The target is a bacterial GDSL family lipase.

Target sequence: MVLKIKDGQTILFIGDSITDCGRRDAACPLGNGYVKFFADFVTLREPEKKISIINKGIGGNKITDLQCRWSDDVFPHKIDWLSIKIGINDLHATLNQAPDAVPPNIFKSVYNDILVRTKKKFPKCGILLIDPFYISTEKSDDSFRKQVLELLPTVLNRYIRISQVI

Starting nanobody, numbered sequentially along the chain: QVQLVESGGGLVQAGASLRLSCAASGSLEGLRVDSVGWYRQAPGKQRELVAAIDVTKGKINYADSVKGRFTISRDRAKNMVYLQMNSLKPEDTAVYYCNFIWIYGETLIISWGQGTQVTVSS

Predicted complex (target, then binder):
Amino acid sequence: MVLKIKDGQTILFIGDSITDCGRRDAACPLGNGYVKFFADFVTLREPEKKISIINKGIGGNKITDLQCRWSDDVFPHKIDWLSIKIGINDLHATLNQAPDAVPPNIFKSVYNDILVRTKKKFPKCGILLIDPFYISTEKSDDSFRKQVLELLPTVLNRYIRISQVI
Amino acid sequence: QVQLVESGGGLVQAGASLRLSCAASGSLEGLRVDSVGWYRQAPGKQRELVAAIDVTKGKINYADSVKGRFTISRDRAKNMVYLQMNSLKPEDTAVYYCNFIWIYGETLIISWGQGTQVTVSS
Repeated sequence: MVLKIKDGQTILFIGDSITDCGRRDAACPLGNGYVKFFADFVTLREPEKKISIINKGIGGNKITDLQCRWSDDVFPHKIDWLSIKIGINDLHATLNQAPDAVPPNIFKSVYNDILVRTKKKFPKCGILLIDPFYISTEKSDDSFRKQVLELLPTVLNRYIRISQVI
Repeated sequence: QVQLVESGGGLVQAGASLRLSCAASGSLEGLRVDSVGWYRQAPGKQRELVAAIDVTKGKINYADSVKGRFTISRDRAKNMVYLQMNSLKPEDTAVYYCNFIWIYGETLIISWGQGTQVTVSS
């Protein structure tokens, strides 16, 4: 899939710690993770285009945190593209039986609410949904990692995936 | 809207010097410079970094092929960036593009000029 950002357009990234990645601290405004890498890539590969990039990642966020702050952090911007990378903290909360964990059907319903509201506000906004991200370089005997890998297919099957919207 | 206008390109002989200039103008209120730089693109090749000033970190980077020959500088007060190009070689022939990376609040904005042609004949 090729992202077709045009001259003068704005892309907003939102998510958890993987998206935040220091954006609220010393690496303001984009952090020093994949959003910064995207900015560097666009600078090299999409010349002649004026592109605006916004990072609204907040470490620790779950889907309900995004829902709560959507009007404050997303709607004030004129956006043409939205990238959402969320869900790993919801998975961890479920695996750890945390009292604030949401069932997968509620996760899906909250996610859908965010998307419907976004399409209403920005009908032409392209939306990228990025699956929950889990990288493990640890040994196979890690019991937490093993639990995550055994449950990941079930959790992913219950999350909504929506392809790019033009 | 921010406009970037490059100037100073042209046709020169190998060994000559050129100084490129880039002026930023327009709606600059509230913008802070994160970085400025010069990129170039030869026919049939991908755009490559020539020189950049990371204003936030206070570092200057040069492509290996131009180190010792090219010098990037800026005039903060005038929102100008310059590229002094000495000892020009035919392989320096390219369109040279000015790049500003701006910060406006929490937004990073990538701006480009339209380019200026540099042609170095042997």

Nothing here is measured in a lab: every structure and every outcome is a computed prediction.

## Round 1: Aspartate at 110

What does I110D do in the binder's CDR3 loop?

Result: It comes out behind the starting design in the prediction. The backbone of I110 hydrogen-bonds to that of target I51, but with aspartate there is no reliable pose. A charge may be poorly tolerated beside this backbone pairing.

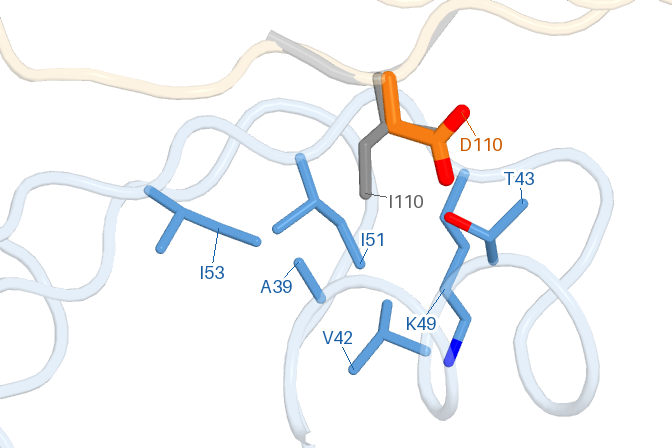
I110D overlaid on the earlier pose, with the old side chain gray, the new one orange, and target residues including A39, V42 and I51 blue. Dashes in these pictures mark polar contacts in a single prediction; the text counts only contacts that most of the models share.

## Round 2: Leucine at 103

How does I103L, also in CDR3, fare?

Result: The prediction puts it behind. I103 rests against target P29, while the leucine variant cannot be placed with confidence. The two side chains are the same size, so the position of the branch may matter.

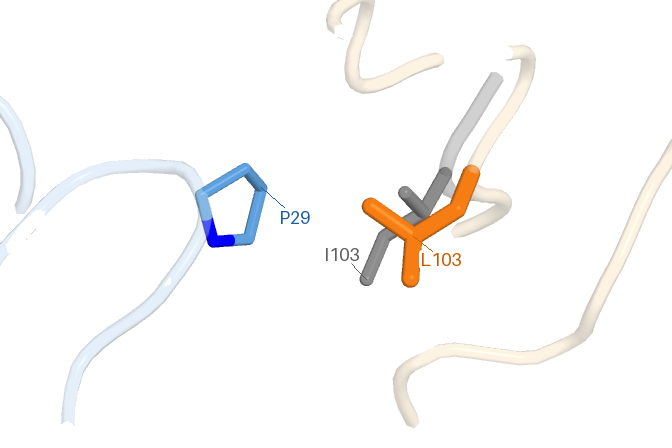
I103L beside target P29.

## Round 3: Methionine at 36

What happens with V36M in CDR1?

Result: This mutation comes out behind. V36 has no consistent contact with the target, so contacts do not explain why the pose becomes uncertain.

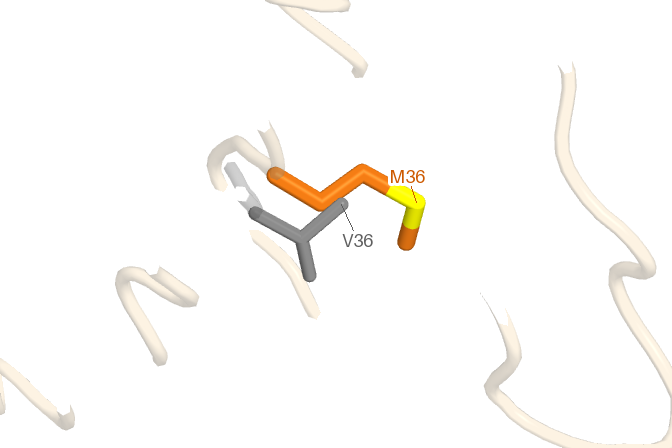
V36M, with no target residue close enough to draw.

## Round 4: Serine at 109

What is the effect of I109S in CDR3?

Result: It falls behind, and the starting sequence remains the working design. I109 lies against target K50, and serine leaves no dependable pose. A small polar group probably covers less of the lysine's hydrocarbon stem.

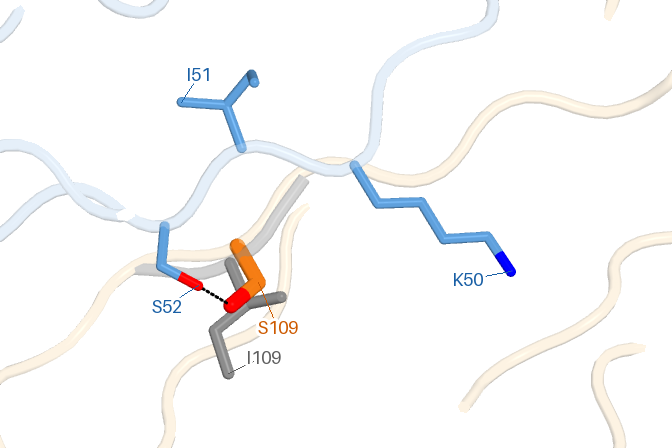
I109S near target K50, I51 and S52.

## Round 5: A mutation in each CDR

How does V33T+D54Y+W102F compare?

Result: The trio comes out ahead in the prediction and becomes the working design. None of these positions touches the target consistently, before or after. Contacts therefore leave the gain unexplained, and no single mutation can take the credit.

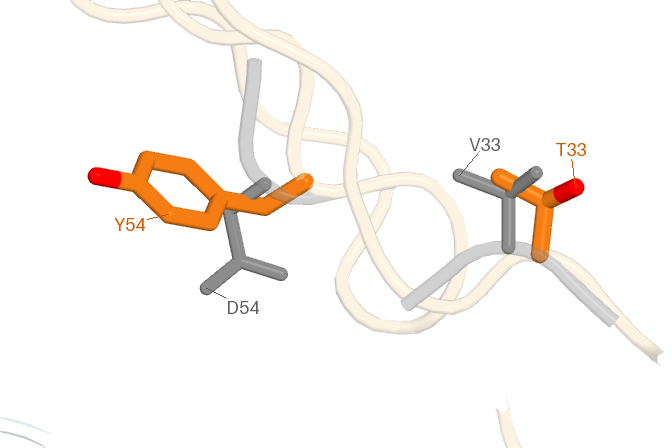
V33T and D54Y, with no target residue near enough to show.

## Round 6: Glutamate at 109

What does I109E do?

Result: It lands far behind the working design. Isoleucine's packing against target K50 gives way to an uncertain pose. An acid beside a lysine sounds attractive, but this outcome and the serine one suggest that position 109 needs nonpolar surface.

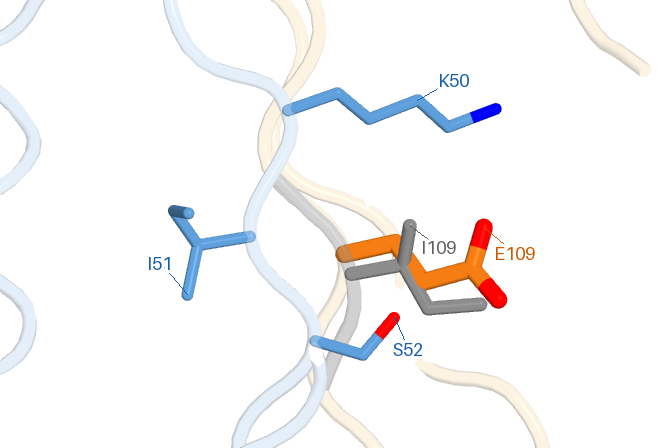
I109E near target K50, I51 and S52.

## Round 7: Tyrosine at 108

How does the CDR3 mutation L108Y fare?

Result: It comes out far ahead in the prediction and is carried forward. Tyrosine keeps leucine's contacts with target P29 and L30 and its backbone hydrogen bond to target I53, while adding packing against A39 and I53. The longer, flat side chain appears to fill this nonpolar patch more fully. Elsewhere, binder Y39 regains a contact with target L44 that the starting design had.

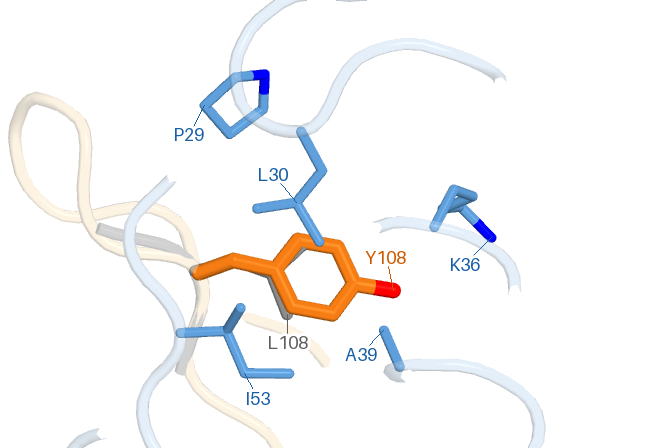
L108Y among target P29, L30, K36, A39 and I53.

## Round 8: Positions 103, 108 and 110

What comes of I103V+Y108N+I110Q?

Result: The combination trails by a wide margin. In the working design, I103 touches target P29, Y108 covers the adjoining patch, and I110 now leans on target V42. The variant has no convincing pose. Lost nonpolar surface is a plausible cause, though this round cannot apportion the blame.

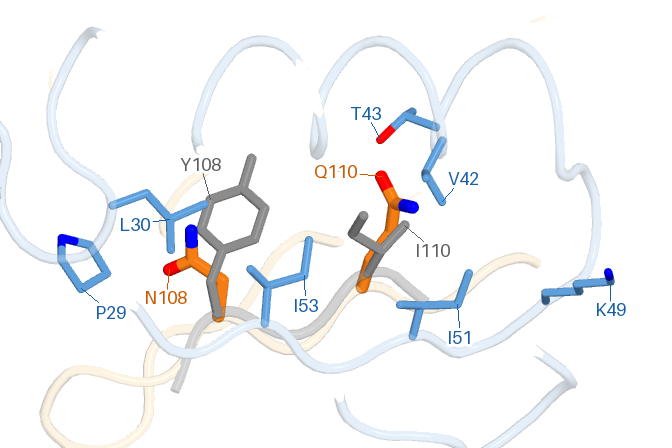
Y108N and I110Q overlaid on the earlier pose, near target P29, L30, V42 and I51.

## Round 9: Leucine at 103 in a new background

How does I103L behave with Y108 in place?

Result: The prediction places it far behind. Isoleucine's contact with target P29 again gives way to an unreliable pose. Seeing this in two backgrounds strengthens the case that shape matters here.

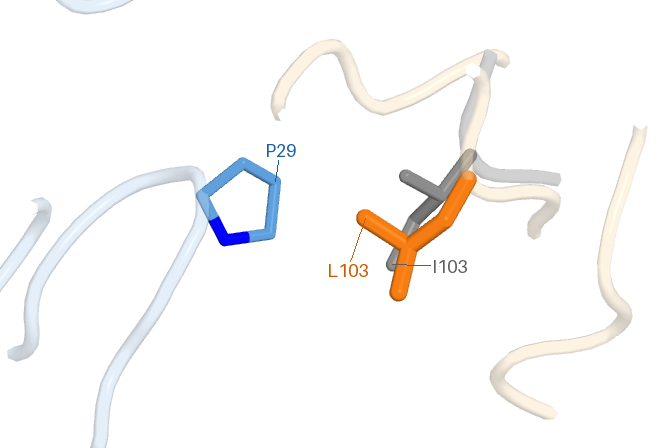
I103L overlaid on the earlier pose, beside target P29.

## Round 10: Glutamine at 110

What does I110Q do alone?

Result: It comes out far behind. I110 packs against target V42 and pairs its backbone with target I51, whereas the glutamine variant cannot be positioned reliably. Glutamine is neutral, so the problem it shares with aspartate may be polarity more than charge.

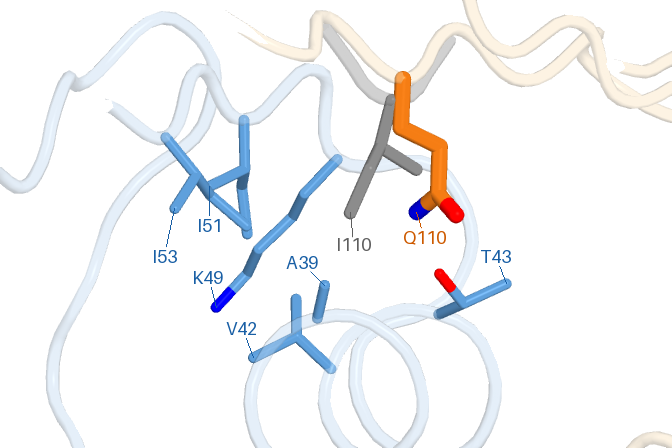
I110Q overlaid on the earlier pose, near target A39, V42, T43 and I51.

## Round 11: Positions 107, 109 and 111

Where does T107D+I109L+S111D land?

Result: Far behind in the prediction. Beforehand, T107 sits against target S52 and I54, I109 lies on target K50, and S111 only grazes that lysine. Afterward no pose is trustworthy, and any of the three mutations could be responsible.

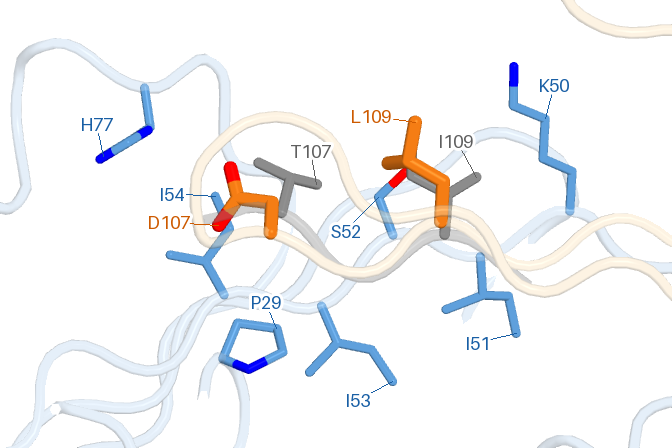
T107D and I109L overlaid on the earlier pose, near target K50, S52 and I54.

## Round 12: Aspartate at 111

What about S111D by itself?

Result: It comes out ahead and joins the working design. Where serine hardly reaches target K50, aspartate packs against it and forms a salt bridge, which likely explains the gain. The setback in round 11 thus seems to involve T107D, I109L or both.

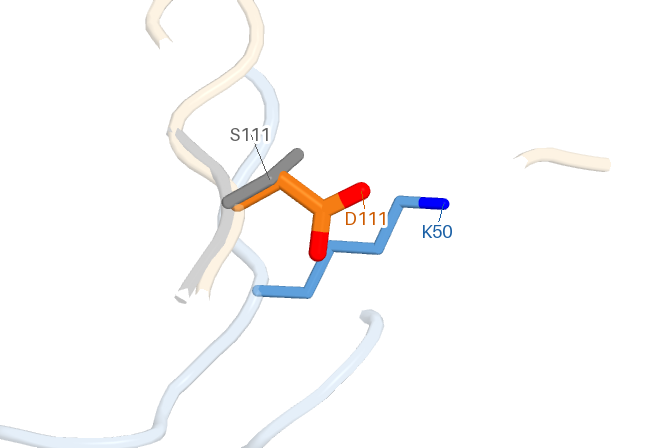
S111D beside target K50.

## Round 13: Lysine, valine and leucine

How does T107K+I109V+D111L compare?

Result: The prediction leaves it far behind. K107 still touches target I54 but loses S52. V109 and L111 both contact target K50, but the salt bridge is gone. Two other features of the working design also disappear: binder Y97's hydrogen bond and packing with target E48, and I110's contact with target A39. Losing the charge pair probably contributes, though the mutations are not separated here.

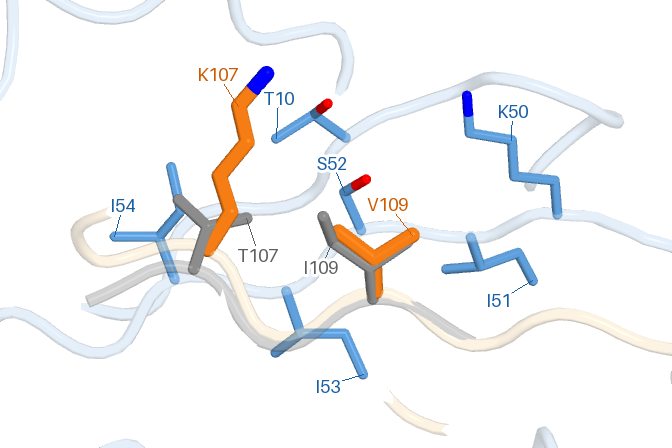
T107K and I109V near target K50, S52 and I54.

## Round 14: Tryptophan at 108

What happens with Y108W?

Result: It comes out behind by a large margin. Tryptophan retains the packing with target P29, L30, A39 and I53, plus the backbone hydrogen bond, so its own contacts do not explain the drop. Binder I110 does lose touch with target A39, hinting that the bigger ring disturbs the fit nearby.

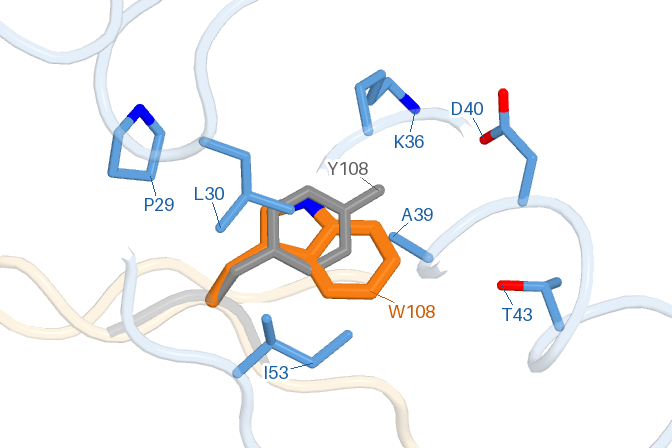
Y108W among target residues including P29, L30, A39 and I53.

## Round 15: Positions 103, 107 and 110

What is the effect of I103L+T107S+I110R?

Result: This set falls far behind in the prediction. The original residues contact target P29, S52, I54, A39 and I51 between them, and the variant has no dependable pose. I103L and polar replacements at 110 have each lost alone, so little can be concluded about T107S.

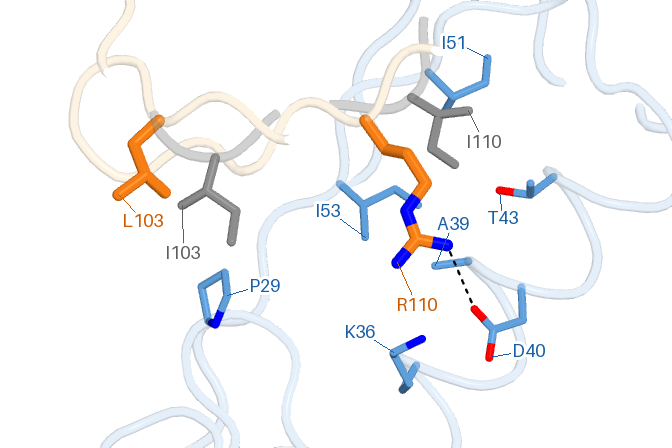
I110R and I103L near target P29, A39, T43 and I51.

## Round 16: Valine at 108

How does Y108V fare?

Result: Valine comes out behind, so tyrosine stays. V108 keeps the contacts with target P29 and L30 and the backbone bond to I53, but no longer packs against A39 or I53. It seems too short to span the patch.

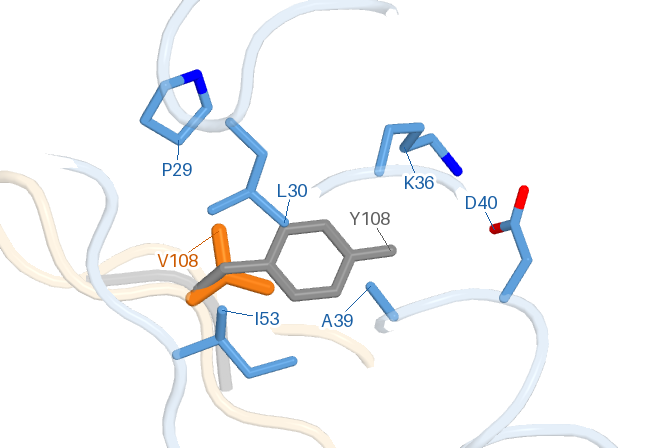
Y108V among target residues including P29, L30, A39 and I53.

## What this target wants

The best design carries V33T+D54Y+W102F+L108Y+S111D. It comes out far ahead of the start, with a confidently predicted interface.

Final sequence: QVQLVESGGGLVQAGASLRLSCAASGSLEGLRTDSVGWYRQAPGKQRELVAAIYVTKGKINYADSVKGRFTISRDRAKNMVYLQMNSLKPEDTAVYYCNFIFIYGETYIIDWGQGTQVTVSS

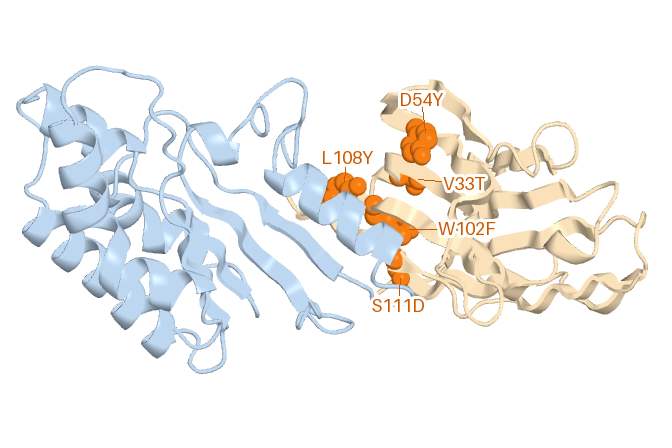
The final complex, with the target pale blue, the binder pale orange, and side chains that differ from the start as orange spheres.

The predictions favor a CDR3 that runs along the target's I51 to I54 strand, held by backbone hydrogen bonds from binder positions 108 and 110. Tyrosine is the best residue tried at 108, reaching target P29, L30, A39 and I53. Isoleucine is favored at 103, 109 and 110, against target P29, K50 and A39 respectively. Target K50 appears best served by nonpolar packing from 109 together with an aspartate at 111.

Other contacts are modelled but never tested individually. Binder E106 forms salt bridges with target R23 and K56, and T107 rests on target S52 and I54. From the framework, Y39 meets target L44, R47 meets target P47 and E48, Y97 hydrogen-bonds to target E48, and W112 lies against target T43, E48 and K49.

The predictions argue against polar or charged residues at 109 and 110, leucine at 103, and either a smaller aliphatic residue or the bulkier tryptophan at 108.